# Designing a minibinder for a DUF6538 domain-containing protein from *Mesorhizobium amorphae*

Target sequence: MKYVHFQRGRYVVRVTVPLELRGIIGKRELVAPLDADKRSAQRAALCIINGFLATIDDAHAKFAATRPTITSAAKAHYQQRSDLCRMV

Starting binder: NKKKSLSADDLEEMLDLISILQQLQRQTTRSYIRAAIAAGGSPEARAEVRESIARARKHFKELKEDIIEDFLQ

Predicted structure:
């Protein structure tokens, strides 16, 4: 499955953060551990991957200041308001 | 097992994963559209939402194919 890797006896989700968004997200990649059991890992991975991709799209919005966030991953930084790119 | 036999349990798990993925896709698309409406629906916001939906659709298609391939190897 894309973004899912097997490392050290367990599965992990790993999504690389685009270079221009690393300042906003504060990380080079989004990583979350999964279970060693493949079926359990696959079920959990679908939700985690969707959440990580939503986090990246939310950071795109903050970088471009063109749409509200669709996730709360960066919520604490900007409060998900229409004044996201307003004066600080 | 690796004998290419698809048990009833394997088929149910595959269908469950596909069902979860389709629900995530619907929710994601809905969220992008609502975000565009909240942003006032400018041409730039609409274009970005279209791109976000297209990226999400590609990701969901790839994940669906990976799920099916994992079970049908």
């Amino acid at each position: 499955m894309k973004y899912v890797h097997f490392q050290r006896g367990r599965y992990v989700v790993r999504v690389t953060v685009p270079l221009e968004l690393r300042g906003i997200i504060g990380k080079r990649e989004l990583v979350a551990p999964l279970d060693a059991d493949k079926r359990s890992a696959q079920r959990a991975a679908l939700c985690i991957i969707n959440g990580f991709l939503a986090t990246i799209d939310d950071a795109h919005a903050k970088f471009a200041a063109t749409r509200p966030t669709i996730t709360s991953a960066a919520k604490a930084h900007y409060q998900q308001r229409s004044d996201l790119c307003r004066m600080v | 097992n690796k004998k290419k036999s698809l048990s009833a349990d394997d088929l149910e798990e595959m269908l469950d994963l596909i069902s979860i993925l389709q629900q995530l896709q619907r929710q994601t698309t809905r969220s992008y559209i609502r975000a565009a409406i909240a942003a006032g629906g400018s041409p730039e916001a609409r274009a970005e939402v279209r791109e976000s939906i297209a990226r999400a659709r590609k990701h969901f298609k790839e994940l669906k194919e990976d799920i099916i391939e994992d079970f049908l190897q």

All structures here are computed, and every verdict on binding is a prediction from the modelled interface, not a measurement.

## Step 1: E13→S, A35→G

Both mutations lie in the binder's helix 1. E13 rests against target R39 and forms a salt bridge with R43, while A35 grazes target I70.

The variant's predicted affinity is roughly maintained. S13 keeps the R39 contact without the bridge, and G35 brushes I70 and A73. The bridge may be dispensable because binder D16 also pairs with R43. The starting design remains the reference, which changes only when a variant improves on it.

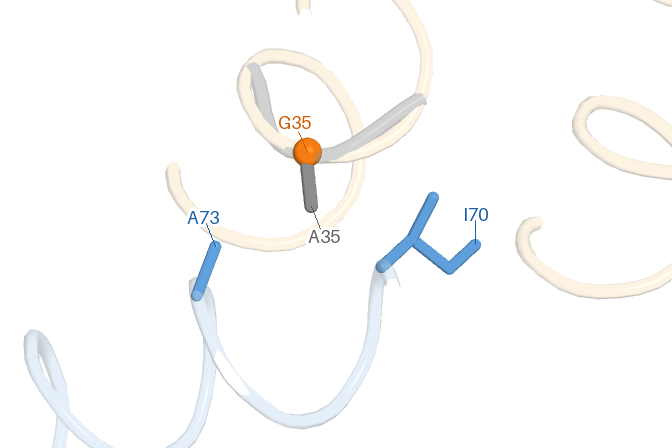
A35→G near target I70 and A73, with the old side chain gray, the new one orange and target residues blue. Each close-up shows one of several predicted models, with close polar atoms joined by dashes; the text goes by what most predictions agree on, which may be fewer bonds.

## Step 2: A39→L

Binder A39, in helix 1, has no steady target contact.

Introduced into the reference, leucine produces no net change in predicted binding. It reaches target I70, but binder R34 now lies near the like-charged target R81, possibly offsetting the added packing.

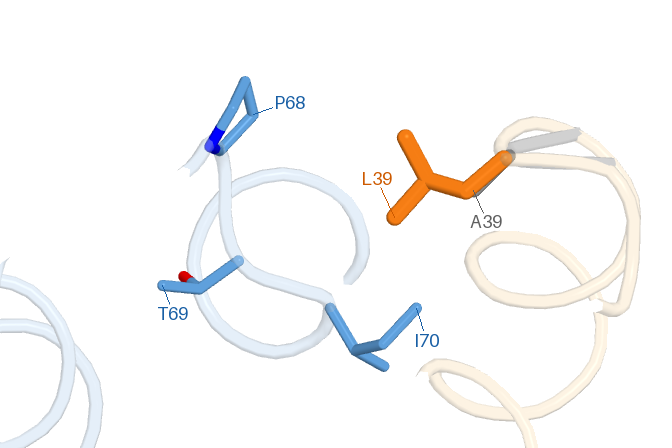
A39→L near target P68, T69 and I70.

## Step 3: T28→R, Y32→I

In helix 1, T28 hydrogen-bonds to target N50, and Y32 both packs against and hydrogen-bonds to target D57.

The pair yields a tighter predicted binder and becomes the reference. The pose shifts, and I32 makes no steady contact. R28 forms a salt bridge with D57, hydrogen-bonds to the L53 backbone and lies against A54, though near positive R81. The charge pairing plausibly helps, but neither mutation is isolated here.

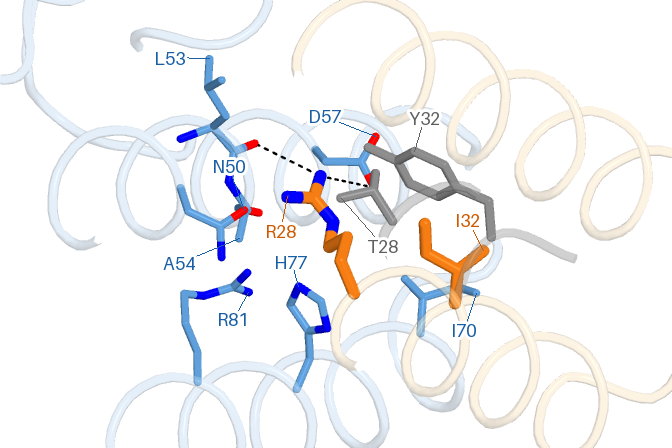
T28→R and Y32→I with target residues including N50, L53, A54, D57 and R81.

## Step 4: S52→N

Binder S52, in helix 2, only skims target D57.

With asparagine here, the complex is expected to be more stable, and this variant becomes the reference. N52 packs against D57 and hydrogen-bonds to D58, probably thanks to its longer reach. The pose also shifts: binder R28 switches from D57 to D58, binder H59 gains a hydrogen bond to D57, and binder D70 releases target K38 and Q42.

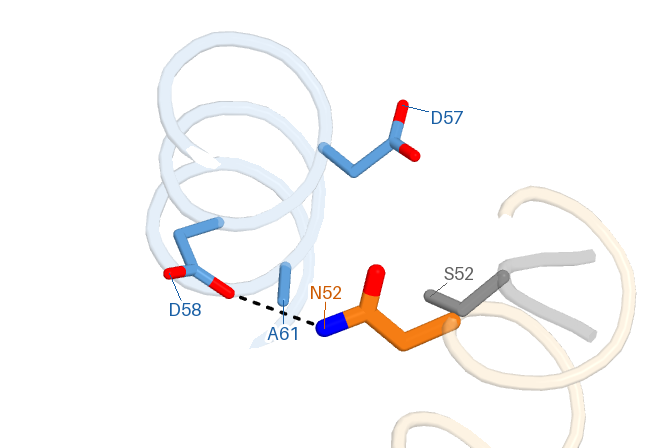
S52→N near target D57, D58 and A61.

## Step 5: E44→Y, H59→I

In helix 2, E44 has no steady partner, while H59 contacts target L53 and hydrogen-bonds to D57.

Predicted affinity decreases. Y44 finds no partner, and I59 packs against Y3 and L53 but cannot make the hydrogen bond. Binder D10 and E13 also lose target R39. These losses may outweigh the new packing.

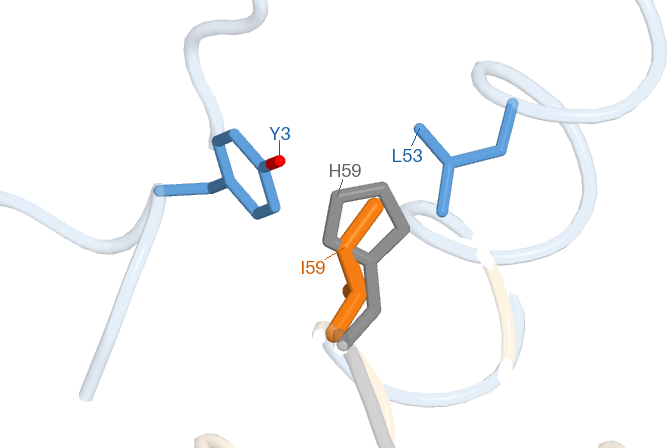
H59→I near target Y3 and L53.

## Step 6: A35→T, A39→L

Neither helix 1 alanine steadily touches the target in the current reference.

Together, the mutations produce a loss in predicted binding. Neither new side chain engages the target, and binder D70 trades the target's M1 backbone for K38 and Q42. The contacts offer no clear explanation.

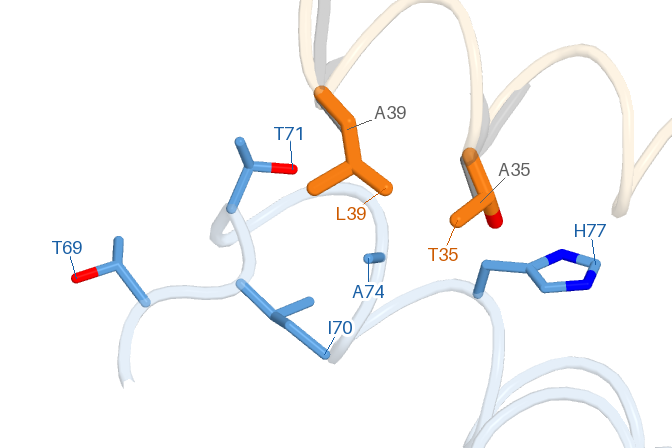
A35→T and A39→L with target T69, I70, T71, A74 and H77.

## Step 7: D16→W, L21→S, R55→P

In helix 1, D16 pairs with target R43 and L21 grazes L46. In helix 2, R55 bridges to target D57 and lies against H60.

The combination yields a much looser predicted binder, with no reliable placement on the target. Two salt-bridging residues are gone, and proline tends to disrupt helices. Any of the three mutations could contribute.

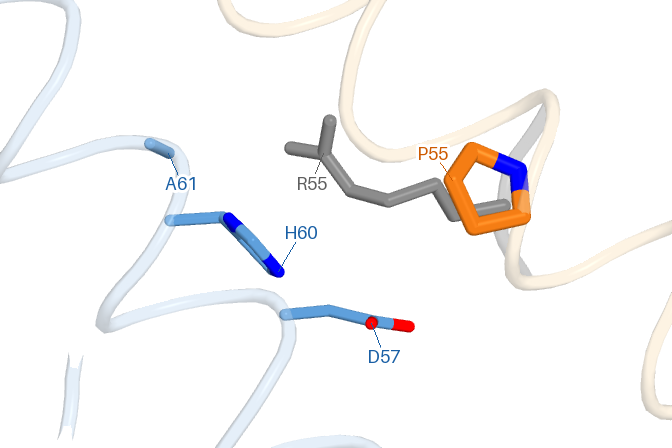
R55→P with target D57, H60 and A61, overlaid on the reference pose.

## Step 8: R28→N, D70→E

Binder R28 contacts target A54 and bridges to D58. Binder D70, in helix 2, hydrogen-bonds to the target's M1 backbone.

The resulting complex is expected to be less stable. In a shifted pose, E70 engages K38 and Q42, but N28 merely brushes N50, and binder N52 loses its bond to D58. Removing a positive charge from beside the target's aspartates is a likely cost.

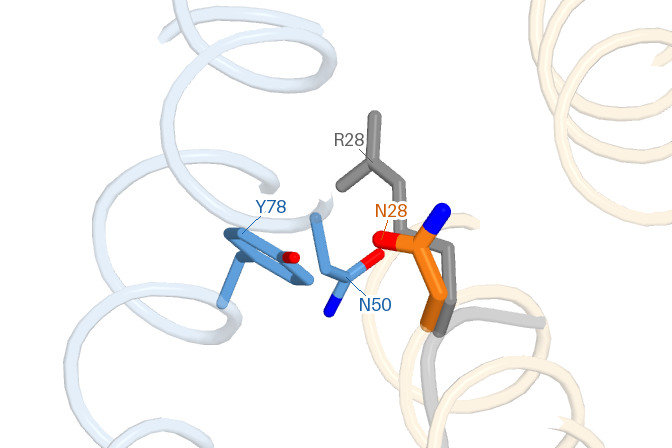
R28→N near target N50 and Y78.

## Step 9: D66→F

Binder D66, in helix 2, rests against target M1 and K2 and hydrogen-bonds to the K2 backbone.

Predicted affinity decreases sharply. F66 touches M1, K2 and Y3 but forfeits the hydrogen bond, and the pose shifts, separating binder N52 from target D58. An exposed backbone in a loop probably needs a polar partner more than extra hydrophobic surface.

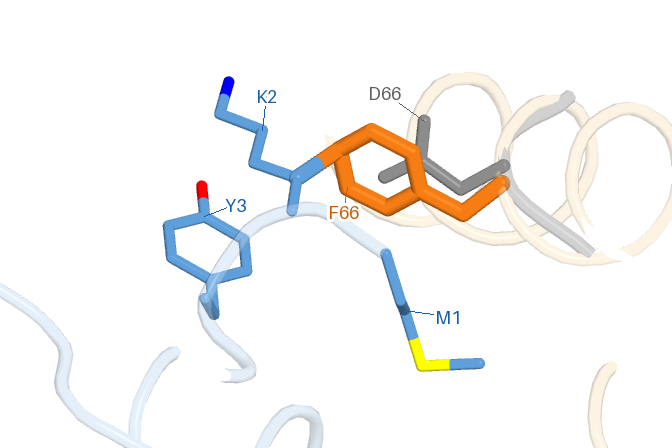
D66→F near target M1, K2 and Y3.

## Step 10: D10→S, L24→F, E48→R

In helix 1, D10 pairs with target R39, and L24 sits against L46, C47 and N50. E48, in helix 2, grazes target A61 and A64.

These mutations produce a large loss in predicted binding. S10 gives up the salt bridge, and R48 approaches the like-charged target R67. F24 additionally reaches L84 and C85, but the pose shifts and binder I20 leaves L46. Both charge mismatch and bulk are plausible causes.

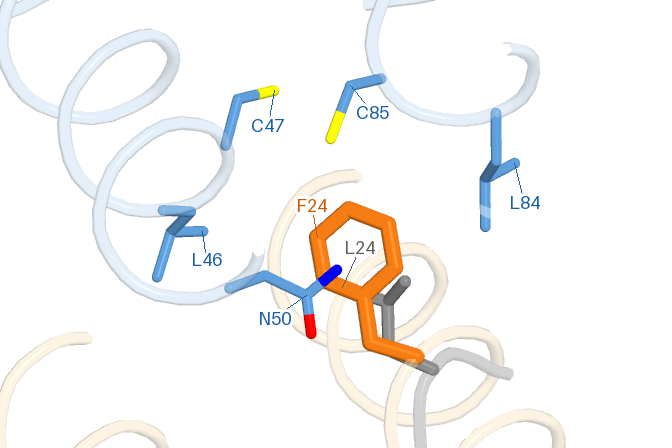
L24→F with target L46, C47, N50, L84 and C85.

## Step 11: A39→L

This mutation returns alone, now in the step 4 reference, where binder A39 again lacks a steady partner.

It yields a looser predicted binder. L39 makes no steady contact, and binder D70 exchanges the target's M1 backbone for Q42, which hardly explains the decline. A mutation that is neutral in one background need not be neutral in another.

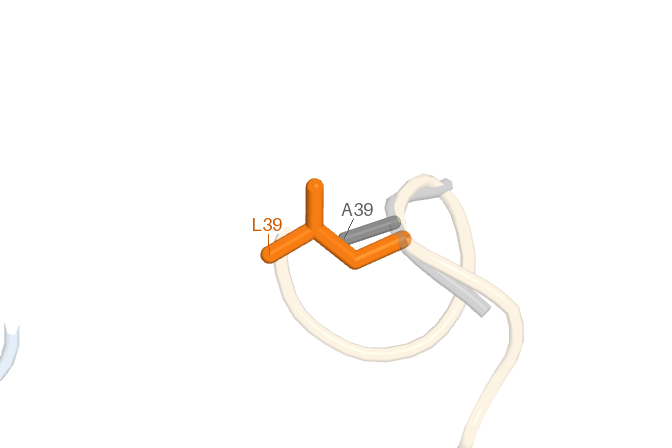
A39→L, with no target residue close enough to draw.

## Step 12: D10→E, H59→V

Binder D10 bridges to target R39, while H59 contacts target L53 and hydrogen-bonds to D57.

With both mutations, the complex is expected to be less stable. E10 keeps its charge but loses its partner, and V59 packs against Y3 and L53 without the hydrogen bond. The pose shifts, also breaking binder contacts with R43 and D58. As in step 5, hydrophobic packing seems not to compensate for lost polar pairings.

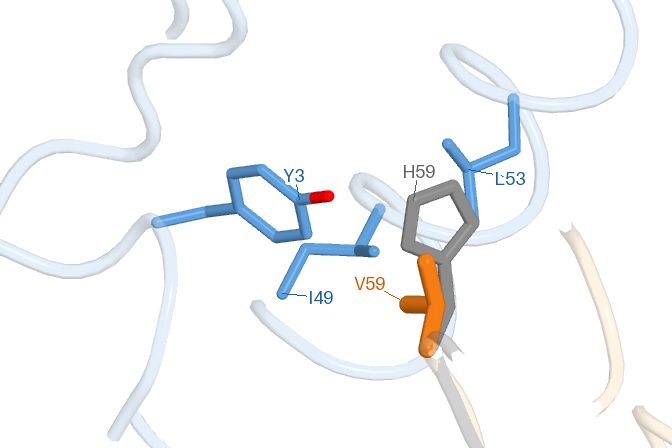
H59→V near target Y3, I49 and L53.

## Step 13: H59→M, I67→L

Both positions are in helix 2. H59 engages target L53 and D57, and I67 packs against target L46.

Predicted affinity falls steeply. M59 retains only L53, while L67 leaves L46 and just skims M1 and Q42. In the shifted pose, binder L24 also loses C47. Leucine and isoleucine differ in shape, so loosened packing may add to the cost of replacing histidine.

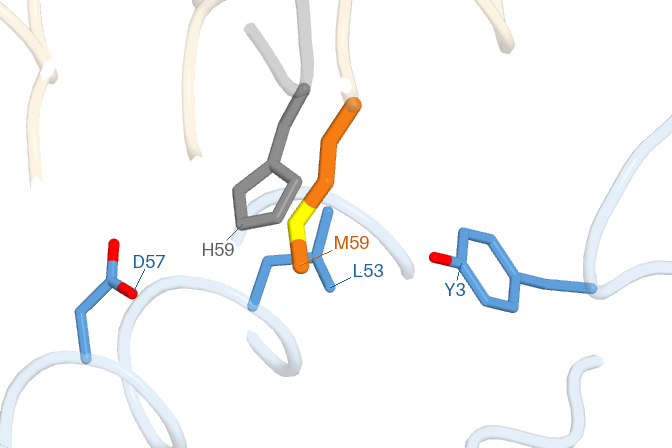
H59→M near target Y3, L53 and D57.

## Step 14: L21→I, R55→Y

Binder L21 lightly touches target L46, while R55 bridges to target D57 and contacts H60.

The pair produces a large loss in predicted binding, and the binder cannot be placed with confidence. Tyrosine cannot replace arginine's charge, which may matter here. However, this step and step 7 both also alter L21, so the effects cannot be separated.

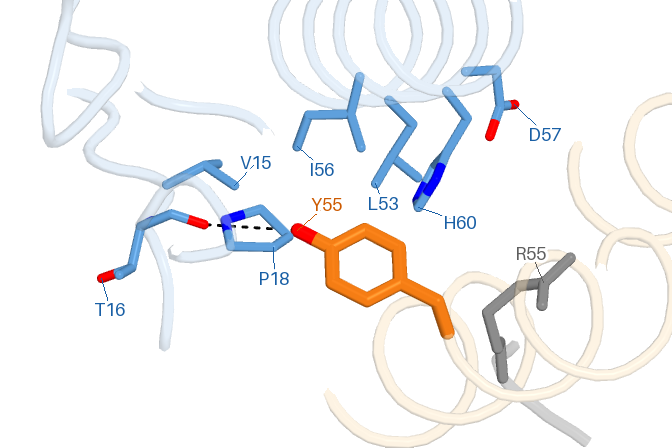
R55→Y with target residues including L53, I56, D57 and H60.

## Step 15: L11→R, S31→R, A35→T

None of these helix 1 residues has a steady target contact.

The three mutations yield a tighter predicted binder, which becomes the reference. R11 makes no steady contact, and T35 brushes target D58 and A61. R31 lies against A54 and bridges to D58, despite nearby R81. Binder R28 returns to D57, which I32 now also touches, while N52 releases D58. Giving each aspartate its own arginine is a plausible reason for the gain, although no mutation is isolated.

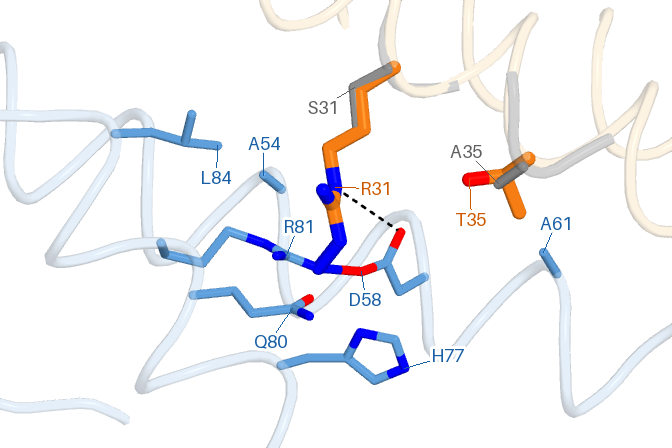
S31→R and A35→T with target residues including A54, D58, A61 and R81.

## Step 16: L63→N, D66→W

In helix 2, L63 packs against target M1 and I49. D66 touches M1 and hydrogen-bonds to the target's K2 backbone.

The mutated complex is expected to be far less stable. N63 only grazes M1 and K2, W66 contacts both without the hydrogen bond, and binder I67 loses L46. The pair seems to invert the chemistry needed, putting a polar group at a hydrophobic patch and a ring where a hydrogen-bond acceptor served.

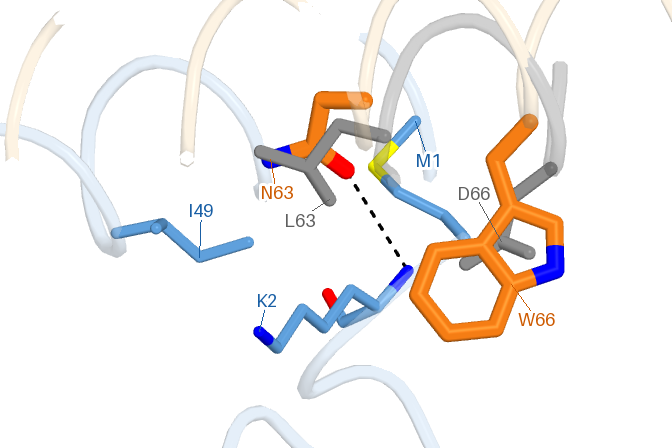
L63→N and D66→W near target M1, K2 and I49.

## Step 17: R28→K

Binder R28 lies against target L53 and bridges to D57.

Predicted affinity decreases greatly, and no dependable pose emerges. Since lysine preserves the charge, charge alone appears insufficient. Arginine's longer reach and flat, multiply hydrogen-bonding tip may be what this site needs.

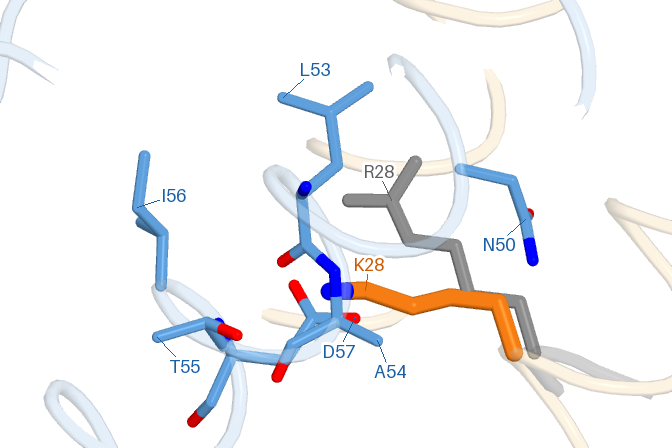
R28→K with target residues including N50, L53, A54 and D57, overlaid on the reference pose.

## What this target wants from a binder

The best design is the step 15 reference, carrying L11→R, T28→R, S31→R, Y32→I, A35→T and S52→N. It has a confidently modelled interface and is predicted to bind far better than the start.

Final binder: NKKKSLSADDREEMLDLISILQQLQRQRTRRIIRTAIAAGGSPEARAEVRENIARARKHFKELKEDIIEDFLQ

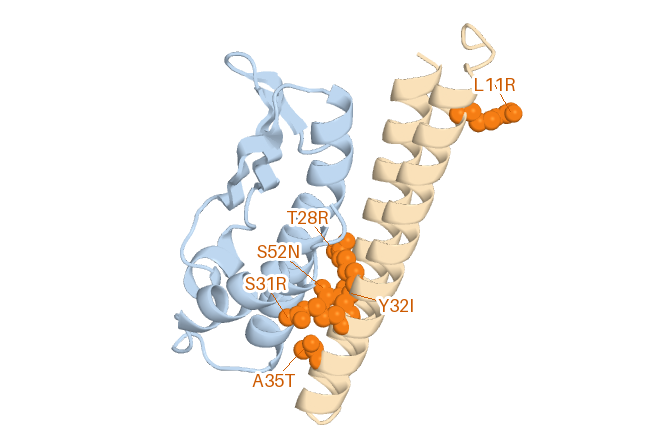
The final complex, with the target pale blue, the binder pale orange and the mutated side chains as orange spheres.

The predictions favor a hydrophobic center flanked by complementary charges. Binder L17, I20, L24 and I67 surround target L46, L63 covers M1 and I49, and H59 rests on L53. On one flank, acidic binder residues meet basic target residues: D10 pairs with R39, E13 and D16 with R43, E62 with K2, and D70 with K38. Binder D66 supplies an acceptor for the K2 backbone.

On the other flank, target D57 and D58 favor binder arginines at 28 and 31 and asparagine at 52, with R55 lying against target H60 nearby. Single mutations give the clearest support for R28, N52 and D66.

The predictions argue against lysine at 28, aromatic residues at 66 and, in the later background, leucine at 39. They also discourage hydrophobic replacements for H59 and changes to L21, L24, R55, L63 or I67, although those were tested only in combination.